The target is a methylated-DNA-[protein]-cysteine S-methyltransferase DNA binding domain-containing protein from Terriglobia.

Target sequence: MSWLPVFRLVKRIPRGRVITYGDVARALRLPGGARSAGRAMAACPSGKGIPWYRVVGAGGRLLIREPYASLQRQLLRADGVTFLGARIDLKQHAWKITSARRKR

Starting nanobody, numbered sequentially: QVQLQESGGGLVQAGGSLRLSCAASGSIFSIHYMGWYRQAPGKEREFVAAIFGSVYTVYADSVKGRFTISRDNAKNTVYLQMNSLKPEDTAVYYCAVGIGPGRLPDYWGQGTQVTVSS

Modelled complex:
């Protein structure tokens, strides 16, 4: 099983935008849903410019453990992502996958 | 396997400074990050700081601006410079190493006591 389609999708997420593990799973029709998206993100190669930190939990929660949770928060803040307490403001920052598609 | 040797703990007055060191040996080329956790009496172990490679540093909110993590790659040693220490920083400090993505550290040091008196 290849996670390449997941990494290609994640690479398209613009700076300042996020999607959920559930959104990834639905967009790619992953067997196993959001858990499969989570496994794919855990397998994400470092150093390849894949913005893994732009994939978040339902409701904008950061679900990964330290020290990666703090790194994710730091990178999202550097992207200009706004937090409402511990959660990301999804009203402002959610990425609509269809709006990001290129027609040409 | 990775072995971790911590040093630098001790007793210090509030407002003082300490520098912790942690030398790693063994299978060091698989290390993704090195960091520090701490555990105060009656509390759960909590994250303090980590360094990914030699580039990204991250800190718990409670220590930002006061603690600095750094790494000497030639010696495979991580340091925690702790300034402006407060009594609430009193804890056993554990060096920690992760060798894979995404989870709890895979290797831990034995811990070194830091005690901050008023």
């Amino acid at each position: 099983m290849s996670w390449l389609p997941v990494f290609r999708l994640v690479k398209r997420i613009p700076r300042g935008r996020v999607i959920t593990y559930g959104d990834v799973a639905r967009a790619l029709r992953l067997p196993g849903g959001a858990r499969s998206a989570g496994r794919a993100m855990a397998a994400c190669p470092s150093g390849k410019g894949i913005p893994w930190y732009r994939v978040v939990g339902a409701g904008g929660r950061l679900l990964i453990r330290e020290p990666y949770a703090s790194l994710q928060r730091q990178l999202l803040r550097a992207d200009g992502v706004t937090f409402l307490g511990a959660r990301i403001d999804l009203k402002q920052h959610a990425w609509k996958i269809t709006s990001a598609r290129r027609k040409r | 396997q990775v072995q971790l040797q911590e040093s630098g703990g001790g007793l210090v007055q509030a407002g003082g400074s300490l520098r912790l060191s942690c030398a790693a040996s063994g299978s060091i080329f698989s290390i993704h990050y090195m960091g520090w956790y701490r555990q105060a009496p009656g509390k759960e172990r909590e994250f303090v700081a980590a360094i990914f490679g030699s580039v990204y540093t991250v800190y718990a909110d409670s220590v930002k601006g006061r603690f600095t993590i750094s790494r000497d790659n030639a010696k495979n040693t991580v340091y925690l410079q702790m300034n402006s220490l407060k009594p609430e920083d009193t804890a056993v400090y554990y060096c920690a190493v992760g060798i894979g993505p995404g989870r709890l550290p895979d290797y831990w040091g034995q811990g070194t006591q830091v005690t901050v008196s008023s």

All structures and binding effects described here were predicted by computer, and none was measured.

The first mutant put phenylalanine in place of the binder's His32, leucine in place of Ile99 and isoleucine in place of Gly102. His32 and Gly102 had only grazed target Tyr68, and Ile99 had no lasting contact. So edited, the nanobody was predicted to bind more strongly, and it became the reference, the design that later mutants were built on and compared with. Phe32 lay against target Ser46 and Tyr68, Leu99 made a backbone hydrogen bond to Ser46, and Ile102 nestled among Met41, Ala42, Trp52 and Ile64. Covering that hydrophobic patch plausibly helped, though the replacements share the credit.

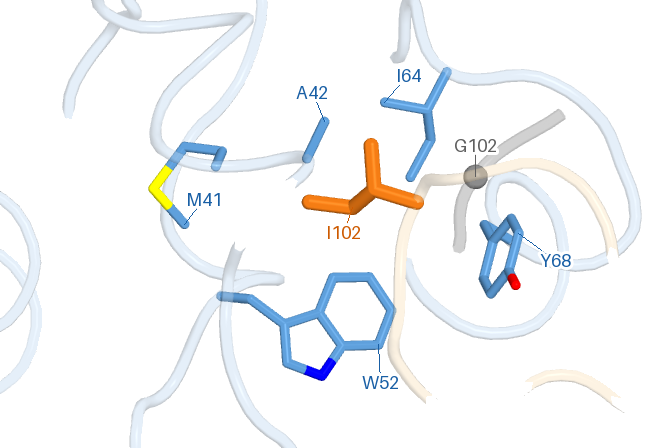
Isoleucine in place of Gly102 near target Met41, Ala42, Trp52 and Ile64, with the old side chain gray, the new one orange and the target blue. Only one of the repeated predictions is pictured each time, with dashes for its possible hydrogen bonds; the text goes by what most predictions agree on, which may be fewer bonds.

Next came arginine in place of both Tyr33 and Phe52, and phenylalanine in place of Tyr56. The old rings had covered target Pro67, Tyr68, Leu71, Gln74 and Leu75. Predicted association was heavily disfavored relative to the reference, and no reliable pose emerged. Charged side chains probably suited this largely nonpolar surface poorly.

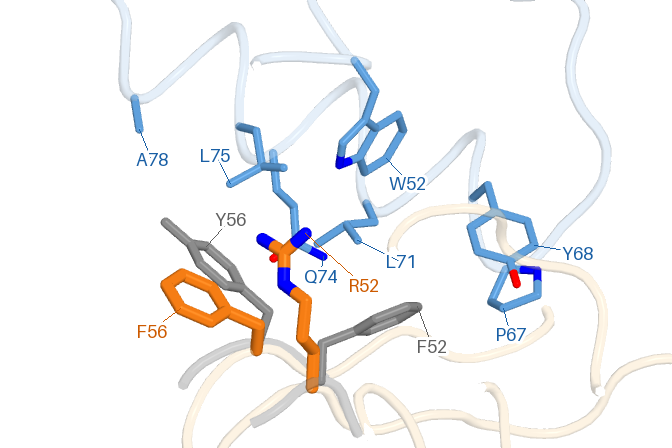
Arginine at 52 and phenylalanine at 56, overlaid on the reference pose near target Pro67, Tyr68, Leu71 and Leu75.

Another mutant had asparagine in place of Ser30, which brushed target Ser46, phenylalanine in place of Ile102 on the hydrophobic patch, and proline in place of Leu104, which leaned on target Arg65. The change was roughly neutral for modelled binding. Asn30 made a backbone hydrogen bond to Ser46, Phe102 traded Ile64 for Leu63, and Pro104 lost touch. The patch apparently accepted a ring.

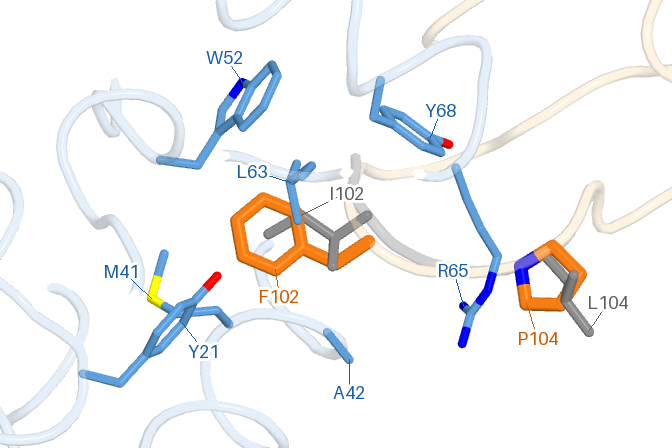
Phenylalanine at 102 and proline at 104 near target Met41, Trp52, Leu63 and Arg65.

Methionine in place of Tyr33 came with serine in place of Pro101 and valine in place of Leu104. The originals had touched target Pro67 and Tyr68, Cys44 and Trp52, and Arg65, respectively. Against the reference, the computed outcome was a wash. All three new residues barely reached the target, but binder Gly100 switched its backbone hydrogen bond from Tyr68 to Ser46, so loop rearrangement may have compensated.

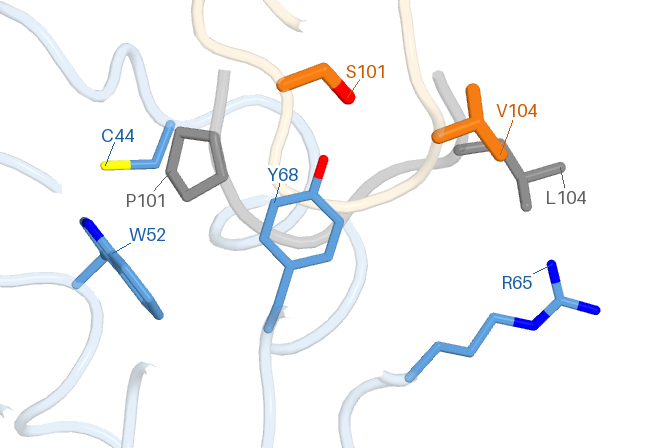
Serine at 101 and valine at 104 near target Cys44, Trp52, Arg65 and Tyr68.

Phenylalanine in place of Tyr33, over target Pro67 and Tyr68, was paired with tryptophan in place of Gly100, whose backbone bonded to Tyr68. Predicted affinity stayed about level. Both interactions survived, and Trp100 also reached target Pro45. The tyrosine hydroxyl seemed dispensable, and the extra bulk brought no evident benefit.

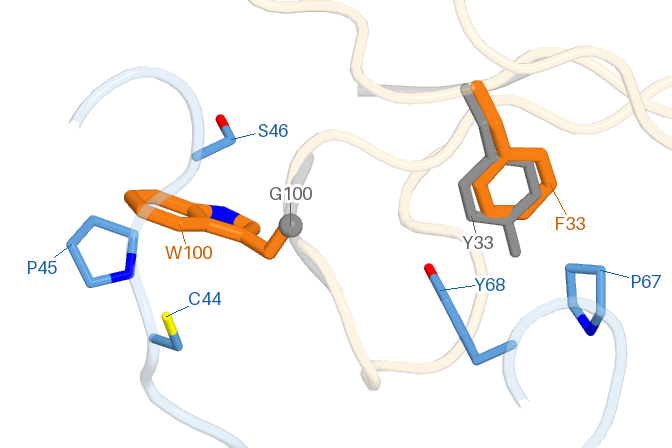
Phenylalanine at 33 and tryptophan at 100 near target Pro45, Pro67 and Tyr68.

The next mutant used methionine in place of both Phe32 and Phe52, with tyrosine in place of Val58. Both rings had met target Tyr68, while the valine sat against Pro67, Ser70 and Leu71. Relative to the reference, this greatly weakened the predicted association, leaving no trustworthy pose. Flexible chains may have been poor substitutes for flat rings, or tyrosine too large for the valine's space.

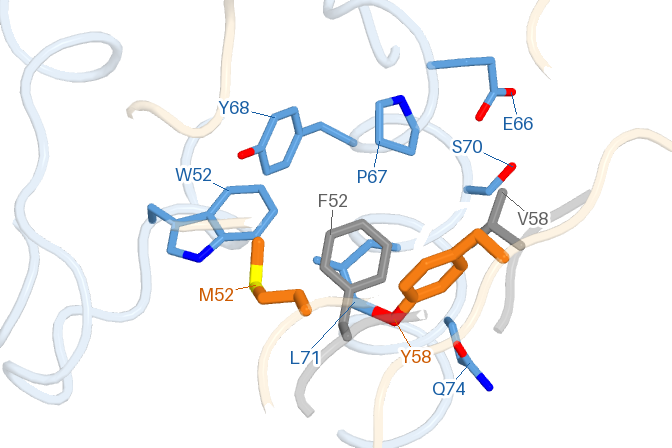
Methionine at 52 and tyrosine at 58 near target Pro67, Tyr68, Ser70 and Leu71.

Then came asparagine in place of Phe32, tyrosine in place of Ala50 and threonine in place of Leu99. Phe32 had covered target Ser46 and Tyr68, Ala50 had touched Pro67, and Leu99 had bonded to Ser46. This binder was expected to hold the target less strongly. Positions 50 and 99 kept their partners, but Asn32 only skimmed Ser46, and binder Gly100 lost its bond to Tyr68. Losing the ring was a plausible cause.

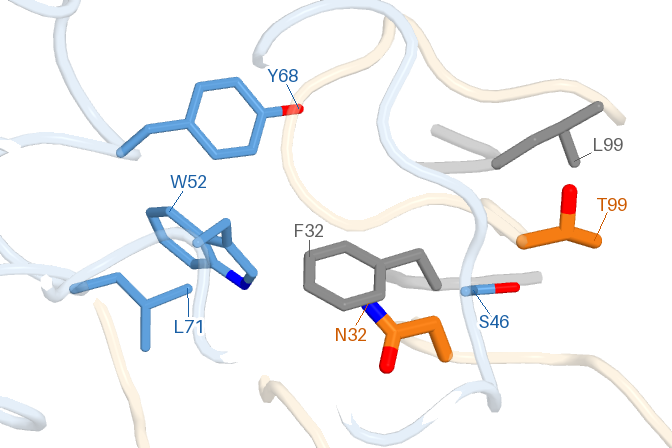
Asparagine at 32 and threonine at 99 near target Ser46, Trp52 and Tyr68.

Asparagine in place of Ser30, beside target Ser46, returned with arginine in place of Tyr56 and threonine in place of Ile102. The tyrosine had rested on target Leu71, Gln74 and Leu75, the isoleucine on the hydrophobic patch. Modelled association was disfavored relative to the reference. Asn30 made no stable contact, while Arg56 kept both leucines and hydrogen-bonded to Gln74. Thr102 bonded to the Met41 backbone but stopped packing against Met41 and Ala42, perhaps a poor trade.

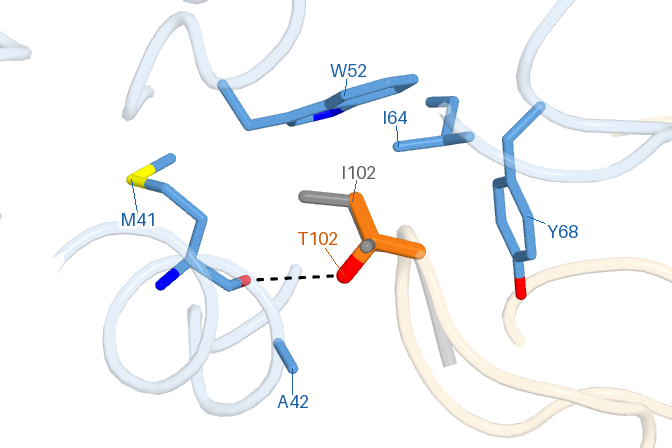
Threonine at 102 near target Met41, Ala42, Trp52 and Ile64.

Within the CDR3 loop, one mutant placed asparagine, tryptophan and serine in place of Leu99, Ile102 and Leu104, which had met target Ser46, the hydrophobic patch and Arg65, respectively. The change hurt predicted binding. Trp102 reached as far as target Tyr21 and bonded to the Met41 backbone, and Ser104 bonded to Arg65. However, Asn99 lost the Ser46 bond and binder Pro101 left Cys44, so the large ring may have displaced the loop.

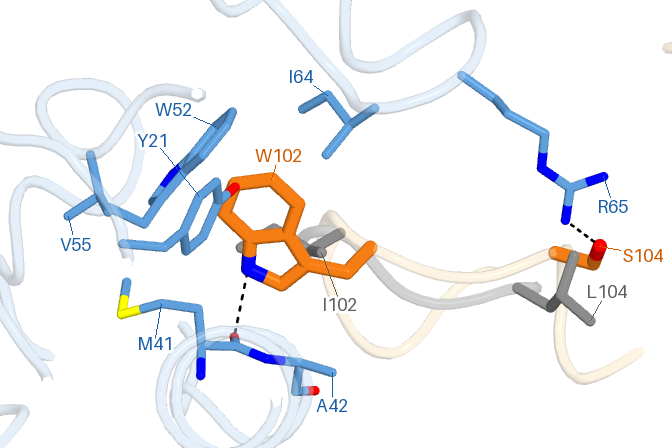
Tryptophan at 102 and serine at 104 near target Tyr21, Met41, Trp52 and Arg65.

Methionine in place of Tyr33 and serine in place of Phe52 removed rings from target Pro67 and Tyr68, while phenylalanine in place of Ile102 revisited the patch. The predicted result was about even with the reference. Ser52 touched only target Leu71, but Met33 spanned Pro67, Tyr68 and Leu71, and binder Phe32 also reached Leu71. These neighbors may have covered for the missing ring.

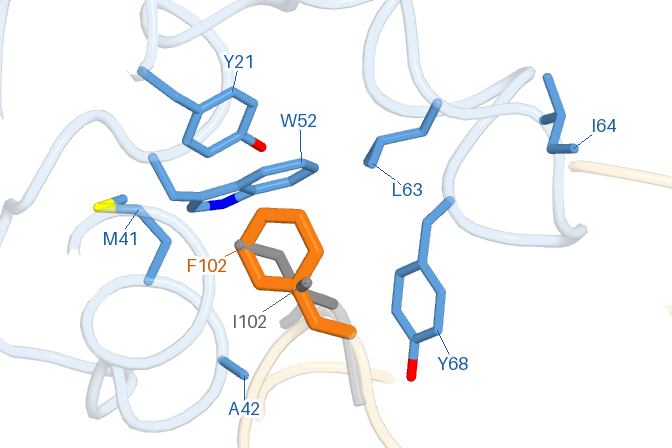
Phenylalanine at 102 near target Met41, Ala42, Trp52 and Leu63.

The following mutant carried alanine in place of Tyr33 and methionine in place of Ala50, both at target Pro67, plus isoleucine in place of Leu99, the partner of target Ser46. Computed affinity was essentially retained. Ala33 and Ile99 made only glancing contact, while Met50 spread over Pro67, Tyr68 and Leu71, and binder Phe52 shifted toward Leu75. The methionine probably filled space the tyrosine had vacated.

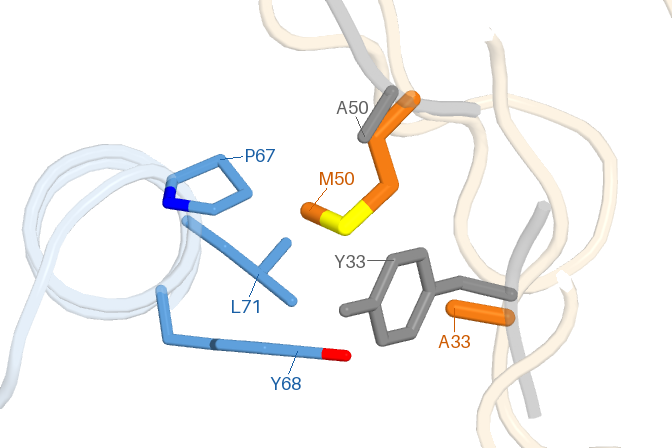
Alanine at 33 and methionine at 50 near target Pro67, Tyr68 and Leu71.

Tryptophan in place of Phe32 was combined with tyrosine in place of Leu99 and proline in place of Arg103. The first two positions had met target Ser46, and Phe32 and Arg103 had met Tyr68. Compared with the reference, the modelled association weakened. Trp32 traded Tyr68 for target Trp52, the backbone hydrogen bonds at 99 and 103 disappeared, and binder Ile102 lost Trp52. Proline lacks a backbone NH and restricts loop shape, which may have contributed.

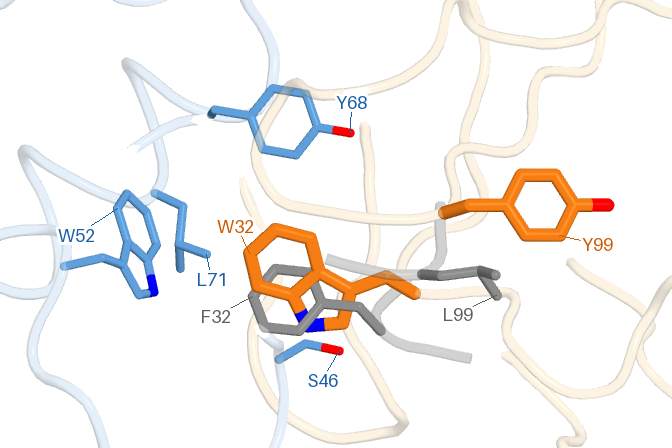
Tryptophan at 32 and tyrosine at 99 near target Ser46, Trp52 and Tyr68.

Serine in place of Phe32, threonine in place of Tyr33 and glycine in place of Phe52 then shrank the rings around target Pro67 and Tyr68. With these replacements, the binder was predicted to bind far less strongly, and no dependable pose was found. Presumably too little nonpolar bulk remained to cover that helix.

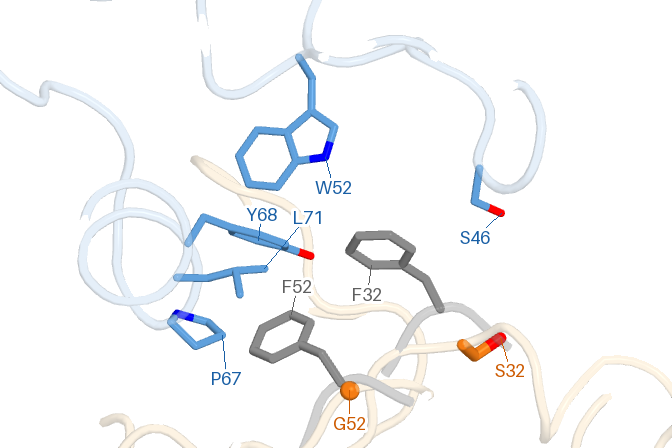
Serine at 32 and glycine at 52, overlaid on the reference pose near target Ser46, Pro67, Tyr68 and Leu71.

Another mutant set proline in place of Tyr33, arginine in place of Tyr56 and tryptophan in place of Leu104. These sites had faced target Pro67 and Tyr68, Leu71 through Leu75, and Arg65, respectively. Its computed association was strongly disfavored. With no credible pose to inspect, backbone strain from proline or crowding by tryptophan could only be guessed at.

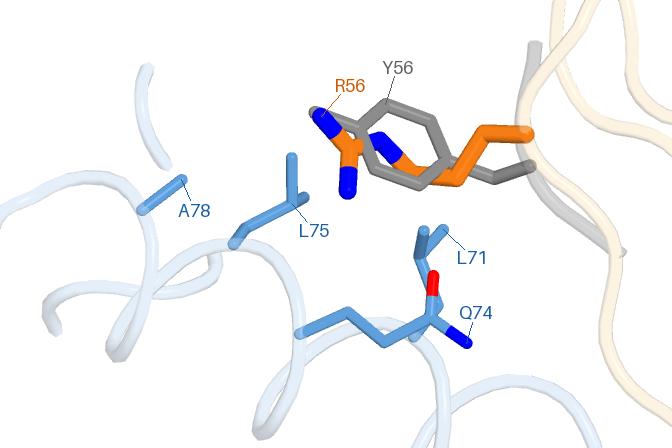
Arginine at 56 near target Leu71, Gln74 and Leu75.

Methionine in place of Tyr33, on target Pro67 and Tyr68, was then paired with lysine in place of Leu99, whose backbone bonded to target Ser46. The change greatly helped predicted binding, and this mutant became the new reference. Met33 only grazed Tyr68, Lys99 kept the Ser46 bond, and binder Phe32 gained Leu71, while binder Arg103 lost its backbone bond to Tyr68. These contacts did not explain so large a gain. Met33 had appeared in neutral mutants, hinting at the lysine or the pairing, but neither replacement was tested alone.

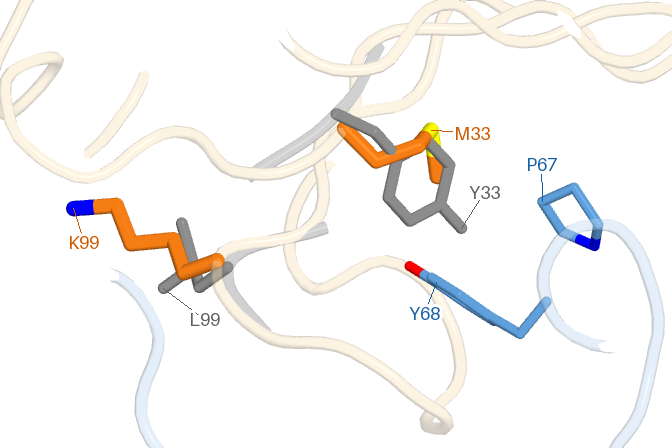
Methionine at 33 and lysine at 99, with target Pro67 and Tyr68.

Onto this reference went asparagine in place of Ser30, arginine in place of Tyr56 and proline in place of Leu104. The originals had grazed target Ser46, covered Leu71, Gln74 and Leu75, and touched Arg65, respectively. The expected outcome was a wash. Those contacts persisted, and Arg56 added a hydrogen bond to Gln74. Its long hydrocarbon stem could apparently stand in for the ring.

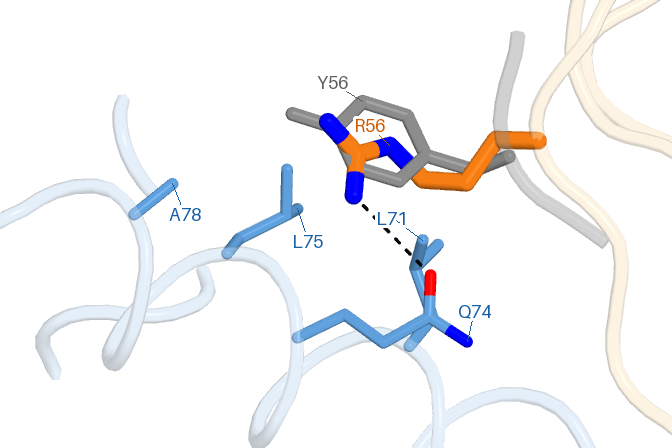
Arginine at 56 beside target Leu71, Gln74, Leu75 and Ala78.

Histidine in place of Ser30, near target Ser46, accompanied valine in place of Phe52 and phenylalanine in place of Pro101. Phe52 had covered target Pro67, Tyr68 and Leu71, and Pro101 had met Cys44, Trp52 and Tyr68. Predicted affinity fell sharply from the reference. His30 lost contact, while Val52 and Phe101 kept their predecessors' partners. Binder Phe32, however, lost Trp52 and Leu71, suggesting that the changed sizes upset the fit nearby.

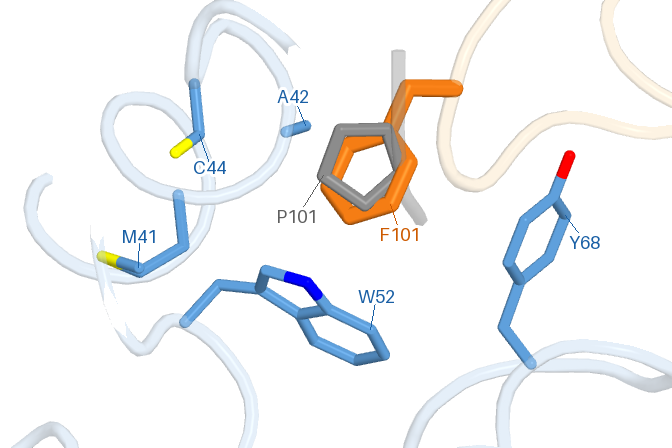
Phenylalanine at 101 near target Cys44, Trp52 and Tyr68.

Serine in place of Phe29, which had no regular target contact, joined asparagine in place of Ser30 and arginine in place of Tyr56, near target Ser46 and Leu71, respectively. Relative to the reference, the modelled association hardly changed. Ser29 stayed clear, Asn30 brushed Ser46, and Arg56 again touched Leu71 and Leu75 while bonding to Gln74. These positions seemed tolerant.

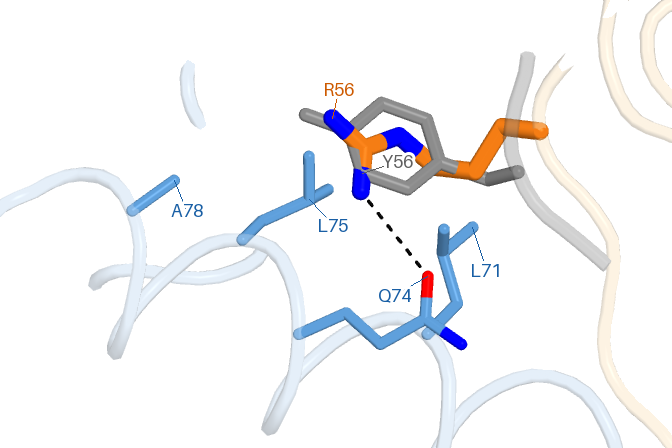
Arginine at 56 with target Leu71, Gln74 and Leu75.

The best design overall carried Phe32, Met33, Lys99 and Ile102. It had a confidently modelled interface and was predicted to bind far better than the starting nanobody.

Final sequence: QVQLQESGGGLVQAGGSLRLSCAASGSIFSIFMMGWYRQAPGKEREFVAAIFGSVYTVYADSVKGRFTISRDNAKNTVYLQMNSLKPEDTAVYYCAVGKGPIRLPDYWGQGTQVTVSS

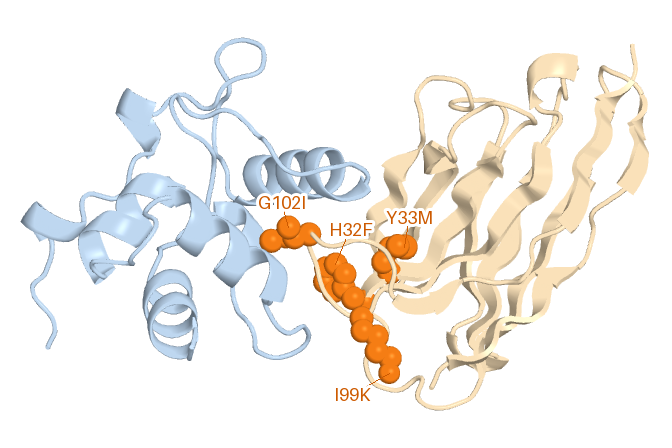
The final complex, with the target pale blue, the binder pale orange and side chains that differ from the start as orange spheres.

The predictions favored nonpolar cover over the target helix from Pro67 to Leu75, supplied by binder Phe32, Phe47, Ala50, Phe52, Tyr56 and Val58. Every mutant that replaced Phe32 fared worse, as did all but one that replaced Phe52, though always alongside other replacements. Position 56 accepted tyrosine or arginine, and position 33 could be methionine.

On the target's Met41, Ala42, Trp52 and Ile64 patch, the models favored isoleucine or phenylalanine at binder position 102, with proline retained at 101. Backbone hydrogen bonds from binder Thr57, Lys99 and Gly100 to target Gln74, Ser46 and Tyr68 completed the grip, along with bonds from binder Arg103 to the Ala42 and Cys44 backbone. Lysine at 99 was worth keeping with Met33, although its role remained unexplained.

The predictions argued against combinations that stripped several rings from around target Pro67 and Tyr68, put arginines at binder positions 33 and 52, or placed threonine or tryptophan at 102.